# An antibody Fv against a PABC domain from Adineta

The binder covers a mostly helical face of a PABC domain-containing protein from Adineta, along with the loop at its C-terminal end. This surface mixes acidic side chains and lysines with hydrophobic patches. None of these binders has been made or tested; structures and outcomes alike are computed.

Target sequence, possibly one domain of the full protein: MSSLASELASISSPEQQKEFLGNKLFPLVLERVKHPDITSKVTGELLELDNDELCRLIDSQDALSAKIDEVKAEIEACEPLSFPK

Starting Fv: VH: DVQLQESGPSLVKPSQTLSLTCSVTGDSVSRGYWSWIRKFPGNRLEYMGYVRYNGKTFYNPSLKSRISITRDTSKNQYYLDLNSVTTEDTATYYCANRDGPYWGQGTLVTVSA VL: DIVLTQSPATLSVTPGNSVSLSCRASQSVGIALHWYQQKSHESPRLLIKYADQLQSGIPSRFSGSGSGTDFTLSINSVETEDFGMYFCQQVGWLLLTFGGGTKLEIK

Modelled complex:
Amino acid sequence: MSSLASELASISSPEQQKEFLGNKLFPLVLERVKHPDITSKVTGELLELDNDELCRLIDSQDALSAKIDEVKAEIEACEPLSFPK
Amino acid sequence: DVQLQESGPSLVKPSQTLSLTCSVTGDSVSRGYWSWIRKFPGNRLEYMGYVRYNGKTFYNPSLKSRISITRDTSKNQYYLDLNSVTTEDTATYYCANRDGPYWGQGTLVTVSA
Amino acid sequence: DIVLTQSPATLSVTPGNSVSLSCRASQSVGIALHWYQQKSHESPRLLIKYADQLQSGIPSRFSGSGSGTDFTLSINSVETEDFGMYFCQQVGWLLLTFGGGTKLEIK
């Protein structure tokens, strides 16, 4: 059991668990994507994943980087067509 | 040209649900991020939440389980439901795309007995 | 939550003079700070994205600067049409937040 999973298990509220994971994820996503608003969007999509998967991703830089790239590509593919770039 | 327009009642009684519609033209609500923002008397703005291209939502934690944002892609509309309102929910409600620049004209909703 | 503190709350100015409006974030938001203008009975109007990117159709007398926690909106040679409310908004965290606003009024 990872120390992150142990810390998470001590948090009783599912809402607070997602907040805790989001605070861990945000700086890691920002380092990869560099854009603040893209960081916020990618982090929000990642938080839809199960907490067990999120703990694995946070503990594995390569797995997290691959998932960030996948989610970023999904977001970009779904941007409104008429919005300015 | 992207345009957003709010519609719904201007007066809601306490304990009822405030329900608003945002009609979008010029692009699809199936893409991007579509939000609700409100402005209280005294000029304070509060970001309420948004619905994403995949139908998933983000809500301001201060609104917790009272808020629901949904969409109907066939009508190109998205909606705000705010449950159990009080006079403190009196505000001008705006729909907007998450990152700007498109905002509706705003609709004043008064919560009064 | 990221708290944005705008100062001053009210700024009285004679048209033709220049002003600066301050926005301070409780934590770093990098460059993820936008500025809006809102005149009476109108929707907010986006002026500046990402601290310093002037939006299309906004007069060049508006400019933005700053990064991290301290941001400034500058208006060179204020015109009568510029009076109204000014809000900063951060978009660098999950919950988007607004500052409390600065009212720009005629002196």

Numbering is sequential along each chain, without an antibody numbering scheme. Binder residues are marked heavy or light, and all others are the target's. Each variant is compared with the parent, the best design so far.

1. Before heavy R98W/light L94R goes on an order sheet, is it predicted to hurt binding? No, it helps, and this variant becomes the parent. In CDR-H3, heavy Arg98 hydrogen-bonds to Ser40 but puts a positive charge beside Lys41. Tryptophan packs against both without that repulsion. In CDR-L3, light Leu94 rests on Thr43, whereas arginine forms a salt bridge with Glu19 and a hydrogen bond with Asn23. Either change could account for the gain, which comes despite heavy Asp99 losing its salt bridge to Lys41.

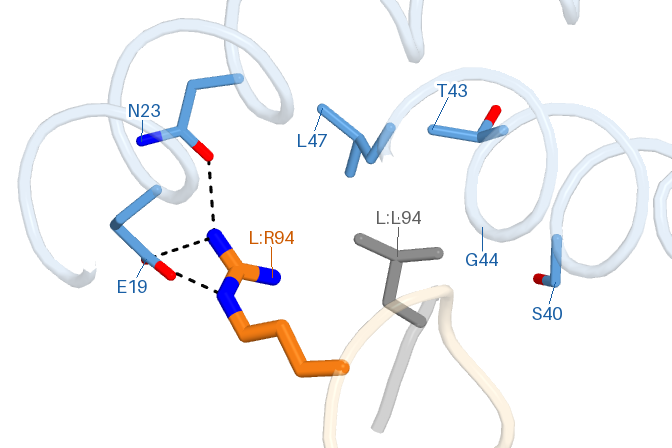
Light L94R near target Glu19, Asn23 and Thr43, with the old side chain gray, the new one orange and target residues blue. In every panel, a dashed line is a polar contact in that particular model; the text goes by what most predictions agree on, which may be fewer bonds.

2. How does light G92L affect the computed favourability of binding? It goes up, and the change is carried forward. Light Gly92, in CDR-L3, only grazes Ser40. Leucine packs against Phe26 and hydrogen-bonds to Ser40 through its backbone. Covering an aromatic ring with a hydrophobic side chain probably explains the gain. Meanwhile, light Arg94 gives up its Glu19 salt bridge and settles against Gly44.

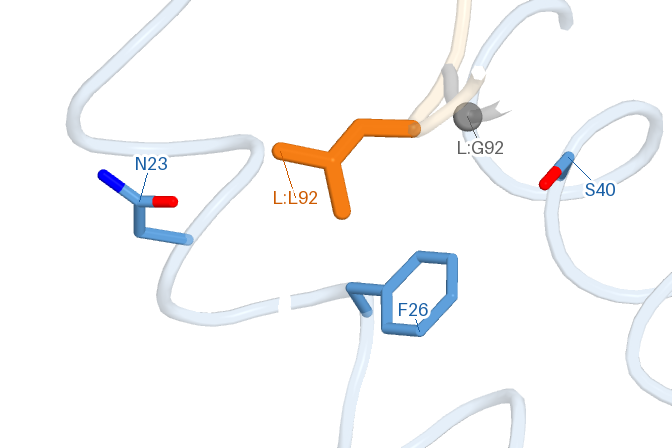
Light G92L with target Asn23, Phe26 and Ser40.

3. Is heavy N54P a neutral change for predicted binding? No, it is strongly detrimental, and the parent stays. Heavy Asn54, in CDR-H2, only brushes Glu74, and proline makes no lasting contact. The losses fall on its neighbours: heavy Arg52 loses its salt bridge to Glu48, and heavy Tyr53 its hydrogen bond and packing with Glu45. Proline's rigid backbone may distort the loop that presents them.

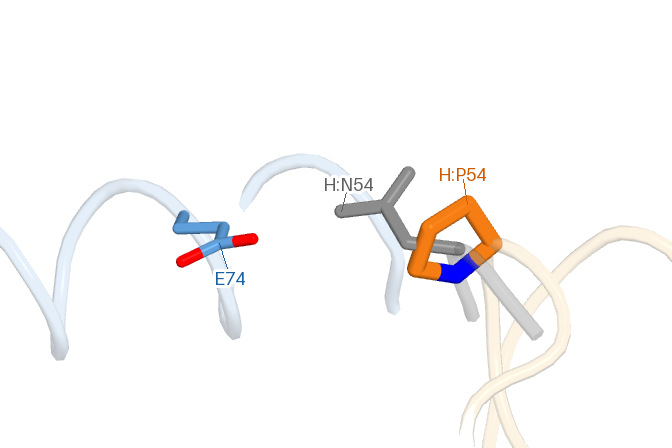
Heavy N54P with target Glu74.

4. Should we expect heavy D99E to hurt binding? No, it is essentially neutral and is not kept. Heavy Asp99, in CDR-H3, has no steady contact in this parent. The longer glutamate packs against Lys41 and Phe83 and forms a salt bridge with the lysine. It also approaches the acidic Glu79, so attraction and repulsion may cancel.

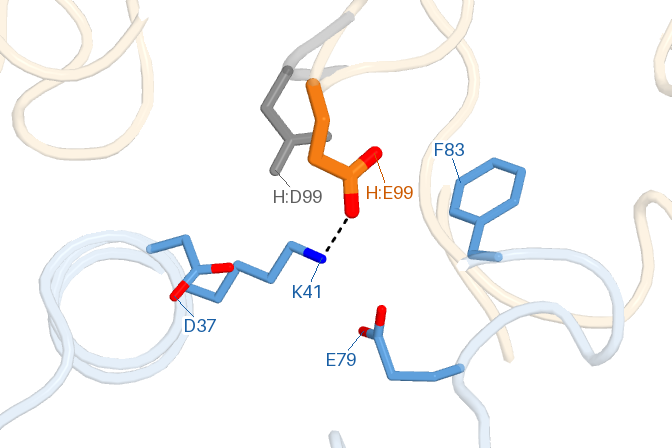
Heavy D99E with target Asp37, Lys41, Glu79 and Phe83.

5. What happens to the modelled favourability of binding with light D52N/W93G? It is about the same, so the parent stays. Light position 52, in CDR-L2, makes no steady contact either way. Light Trp93, in CDR-L3, packs against Glu19, Gly22, Asn23, Phe26, Thr43 and Leu47, while glycine hardly touches the target. New backbone hydrogen bonds, from light Ile2 to Glu19 and light Ser28 to Asn23, may compensate for the missing ring.

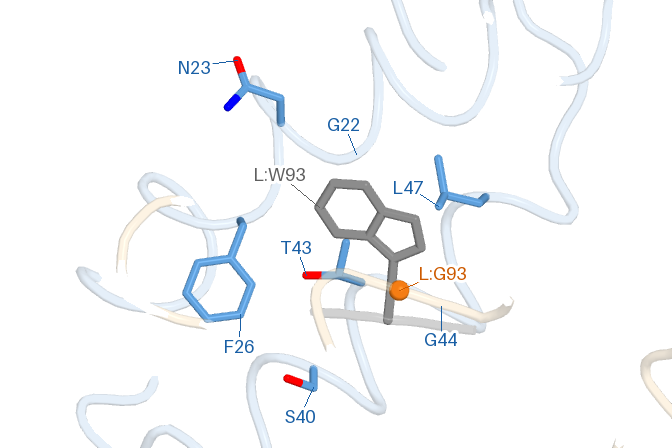
Light W93G with target Gly22, Asn23, Phe26, Thr43 and Leu47.

6. Is heavy G32V/heavy R52W/light L92V neutral as far as predicted binding goes? No, it is far worse, with no reliable bound arrangement, and is dropped. In the parent, heavy Gly32 in CDR-H1 makes a backbone-to-backbone hydrogen bond with Cys78, heavy Arg52 pairs with Glu45 and Glu48, and light Leu92 covers Phe26. Valine could crowd the first site, tryptophan cannot form salt bridges at the second, and valine has less reach at the third. The blame cannot be divided among them.

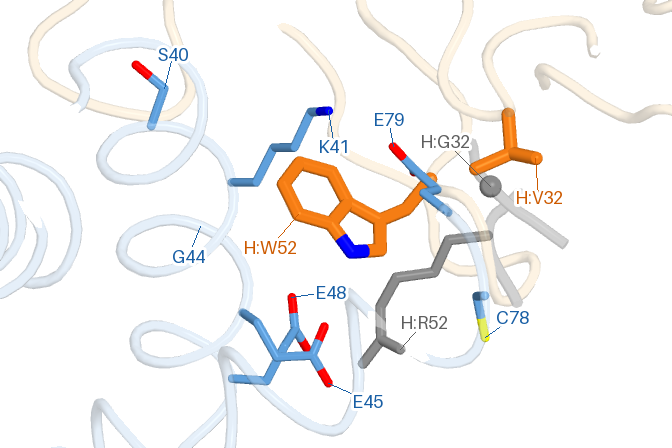
Heavy R52W and G32V with target Glu45, Glu48 and Cys78.

7. Is light W93G on its own predicted to hurt binding? No, it is essentially neutral, and the parent is retained. As in variant 5, the ring's broad packing disappears, along with the hydrogen bonds from light Gln27 to Asn23 and light Leu92 to Ser40. Light Ile2 and light Ser28 again gain backbone hydrogen bonds. Glycine alone therefore produces this rearrangement, and light D52N appears to add nothing.

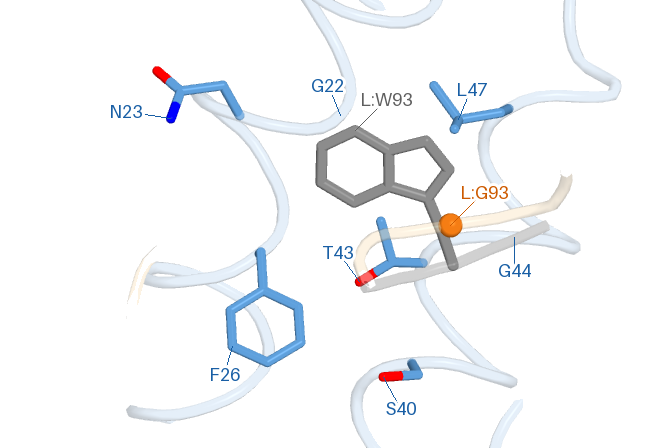
Light W93G with target Phe26, Ser40, Thr43, Gly44 and Leu47.

8. How is the computed favourability of binding affected by heavy G26A/R31E/Y33E? It falls sharply, no dependable complex emerges, and the variant is discarded. All three positions lie in CDR-H1. In the parent, the heavy Gly26 backbone hydrogen-bonds to Ser82, heavy Arg31 to the backbone of Ala77 and Glu79, and heavy Tyr33 to Glu45 while packing on Lys41. Placing glutamates near Glu45 and Glu79 plausibly causes repulsion, although the alanine may also contribute.

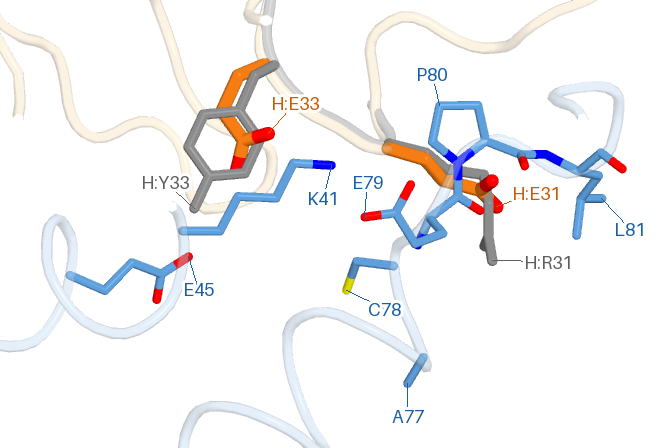
Heavy R31E and Y33E, laid onto the parent's pose, with target Lys41, Glu45 and Ala77 through Leu81.

9. Is light R94T a neutral change for predicted binding? Yes, and it is not adopted. Threonine packs against Gly44 just as light Arg94 does. With the Glu19 salt bridge already gone, this CDR-L3 position seems to need neither a long side chain nor a charge.

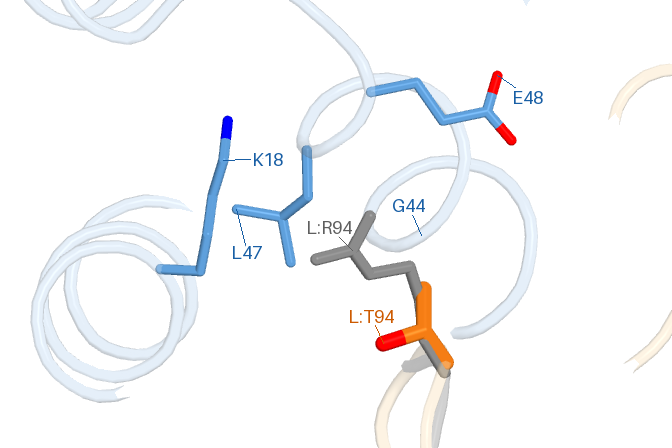
Light R94T with target Lys18, Gly44, Leu47 and Glu48.

10. Before ordering heavy R31N/light Y50F, should we expect binding to suffer? No, it is essentially unchanged, and the parent stands. Heavy Asn31 keeps the packing on Cys78 and Pro80 but loses arginine's hydrogen bonds and its packing on Glu79 and Leu81. In CDR-L2, light Phe50 still packs against Pro36 and Asp37, without tyrosine's hydrogen bonds to Ser40 and the Pro36 backbone. These polar contacts look dispensable, perhaps because water can replace them.

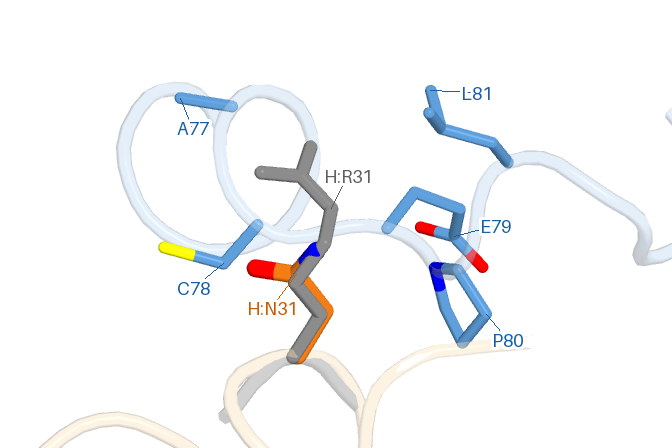
Heavy R31N with target Ala77 through Leu81.

11. What does light Q53L do to the modelled favourability of binding? It leaves it much the same and is not kept. Light Gln53, in CDR-L2, just skims Pro36, and leucine makes no steady contact. Extra hydrophobicity probably offers little where the side chain has nothing to pack against.

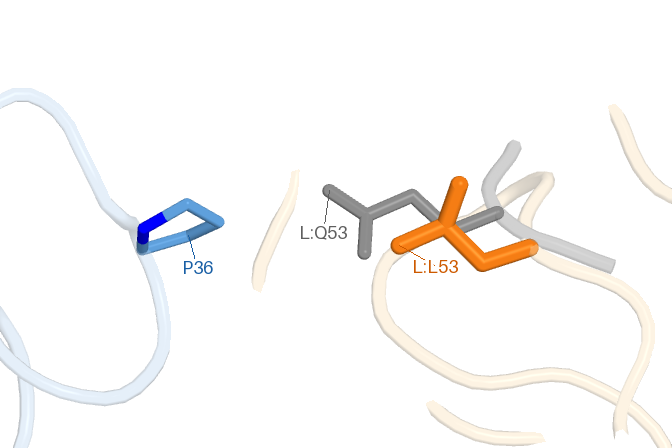
Light Q53L with target Pro36.

12. Is light W93F predicted to be neutral for binding? No, it is strongly detrimental, so the parent stays. Phenylalanine keeps tryptophan's packing on Glu19 and Asn23 but loses Gly22, Phe26, Thr43 and Leu47. On the other chain, heavy Tyr53 loses Glu45 and Ile75 and hydrogen-bonds to Glu74 instead. Lost ring contacts alone cannot explain the result, since glycine is tolerated here. Phenylalanine may fit poorly while remaining too bulky to allow the rearrangement seen with glycine.

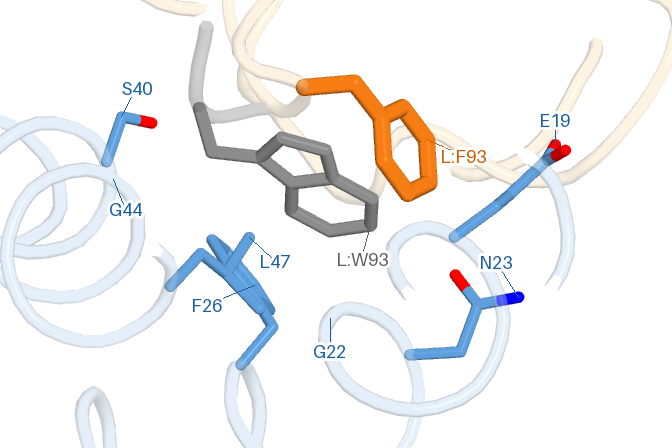
Light W93F with target Glu19, Gly22, Asn23, Phe26 and Leu47.

13. Would light S28Y/Y50V hurt predicted binding? Yes, badly, and it is set aside. In CDR-L1, light Ser28 has no steady contact, and tyrosine only just reaches Leu30. Light Val50 merely grazes Asp37, giving up tyrosine's packing and hydrogen bonds around Pro36 and Ser40. Heavy Tyr53 also loses its packing on Glu45. Uncovering Pro36 may be costly, but the added bulk at light position 28 could also be responsible.

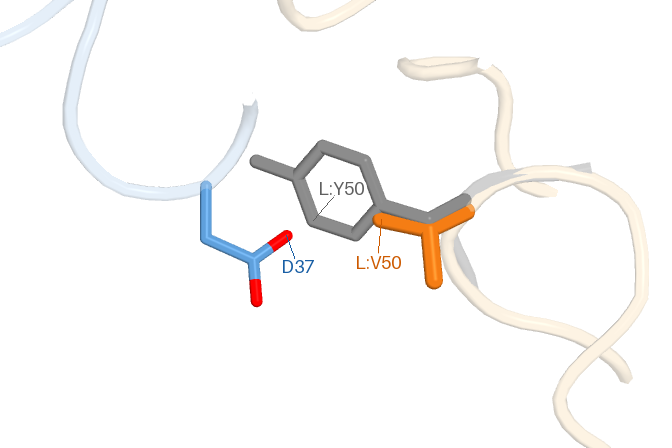
Light Y50V with target Asp37, the old binder laid onto the new pose.

14. How does the computed favourability of binding respond to light I31L/Y50N/V91L? It hardly moves, and the parent is retained. In CDR-L1, leucine loses light Ile31's packing on Pro36. Light Asn50 still packs on that proline and hydrogen-bonds to Asp37, so an aromatic ring appears unnecessary there. In CDR-L3, light Leu91 keeps valine's backbone hydrogen bond to Ser40.

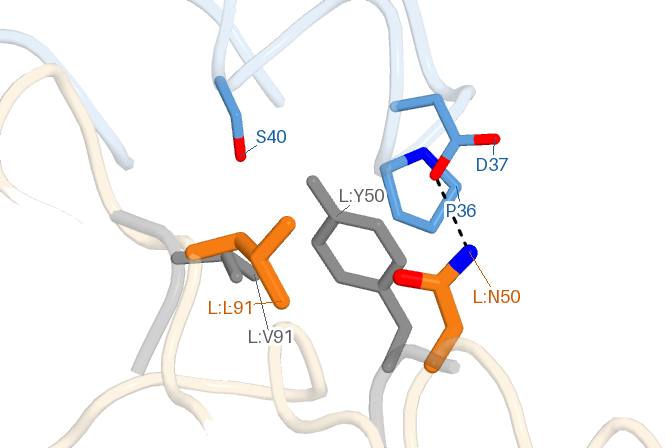
Light Y50N and V91L with target Pro36, Asp37 and Ser40.

15. Is light G30N/W93G/L95N neutral as far as predicted binding goes? No, it is beneficial, and this variant becomes the parent. In CDR-L1, light Asn30 packs against Phe26, where glycine had no steady contact. Light Gly93 again trades the ring's packing for backbone hydrogen bonds from light Ile2 and light Ser28. Light position 95, in CDR-L3, has no steady contact before or after. Since light W93G alone is neutral, the gain seems to need at least one of the asparagines. The new Phe26 contact is a plausible cause, though it is not isolated.

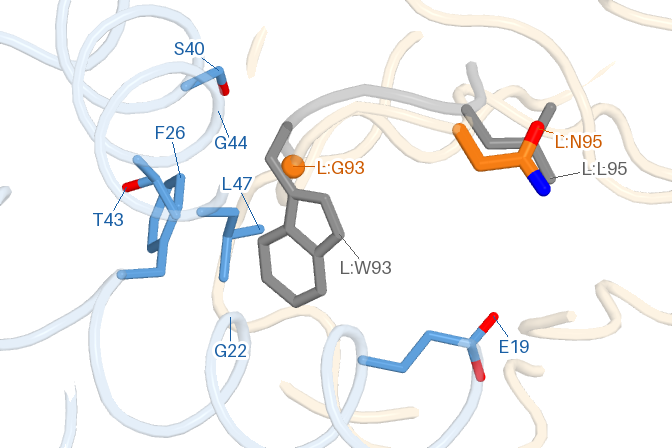
Light W93G and L95N with target Glu19, Gly22, Phe26, Thr43 and Leu47.

16. Is light I31F expected to hurt binding? No, it is essentially neutral and is not carried forward. In this parent, light Ile31 packs against Phe26, Leu30 and Pro36. Phenylalanine keeps Leu30 and Pro36 but loses Phe26, so the larger ring seems to cover this hydrophobic patch no better.

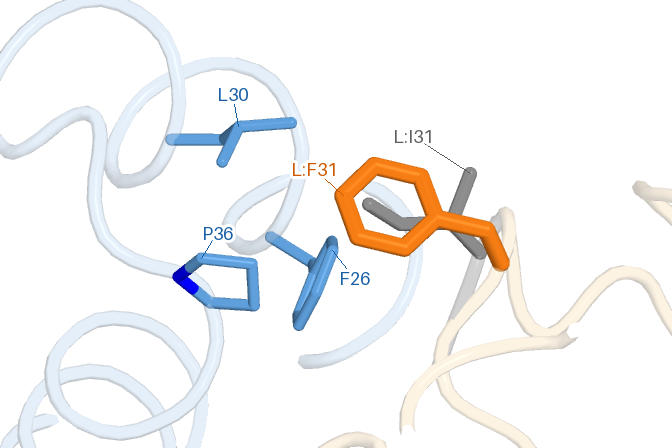
Light I31F with target Phe26, Leu30 and Pro36.

17. How is the modelled favourability of binding affected by heavy P101D/light Q55M/light V91A? It is about the same, and the parent stays. Heavy position 101 in CDR-H3 and light position 55 in CDR-L2 make no steady contact with either side chain. Light Ala91 preserves the hydrogen bond to Ser40, as valine and leucine do, which fits an interaction made through the backbone.

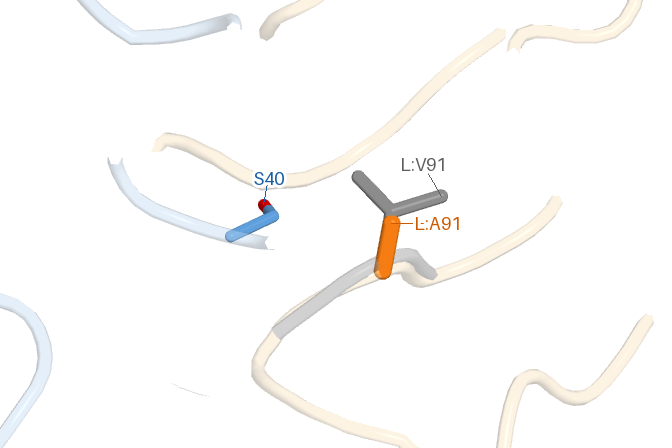
Light V91A with target Ser40.

The best design overall is variant 15, which carries heavy R98W and light G30N/G92L/W93G/L94R/L95N. It is predicted to bind far better than the starting Fv, with a confidently modelled interface.

Final Fv: VH: DVQLQESGPSLVKPSQTLSLTCSVTGDSVSRGYWSWIRKFPGNRLEYMGYVRYNGKTFYNPSLKSRISITRDTSKNQYYLDLNSVTTEDTATYYCANWDGPYWGQGTLVTVSA VL: DIVLTQSPATLSVTPGNSVSLSCRASQSVNIALHWYQQKSHESPRLLIKYADQLQSGIPSRFSGSGSGTDFTLSINSVETEDFGMYFCQQVLGRNLTFGGGTKLEIK

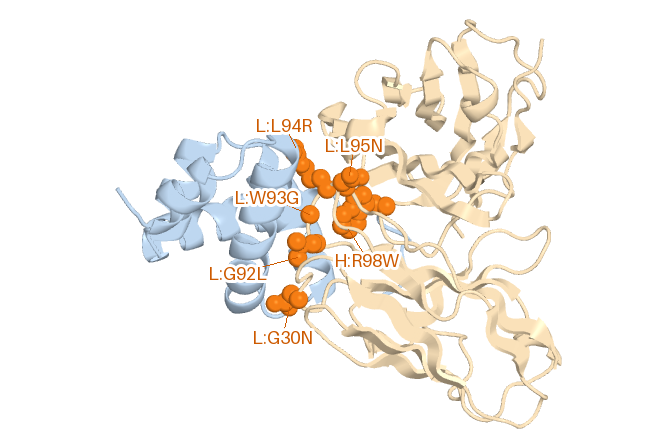
The final complex, with the target pale blue, the binder pale orange and side chains that differ from the start as orange spheres.

For this target, the predictions favor hydrophobic cover on Phe26. Leucine at light 92 is the one change that improves predicted binding on its own, and light Asn30, Ile31 and Ala32 join it around that ring. Near Ser40 and Lys41, they favor an uncharged aromatic at heavy 98, although that gain comes paired with another change.

On the acidic patch, the favored designs keep a positive heavy Arg52 against Glu45 and Glu48, with heavy Tyr33 and Tyr53 donating hydrogen bonds to Glu45. They also keep heavy Gly26, Asp27 and Gly32 hydrogen-bonded along the stretch from Cys78 to Ser82, and heavy Val2, Trp34 and Tyr102 packed around Phe83. None of these positions is varied alone, so their individual importance is inferred.

Light 50 appears to need a side chain that reaches Pro36, as tyrosine, phenylalanine and asparagine do. Light 93 accepts tryptophan or glycine, while light 91, light 94 and heavy 31 allow some latitude. The predictions argue against proline at heavy 54 and phenylalanine at light 93. On the less certain evidence of combined changes, they also disfavor glutamates at heavy 31 and 33, extra bulk at heavy 32, replacing heavy Arg52 with tryptophan, and pairing light Tyr28 with light Val50.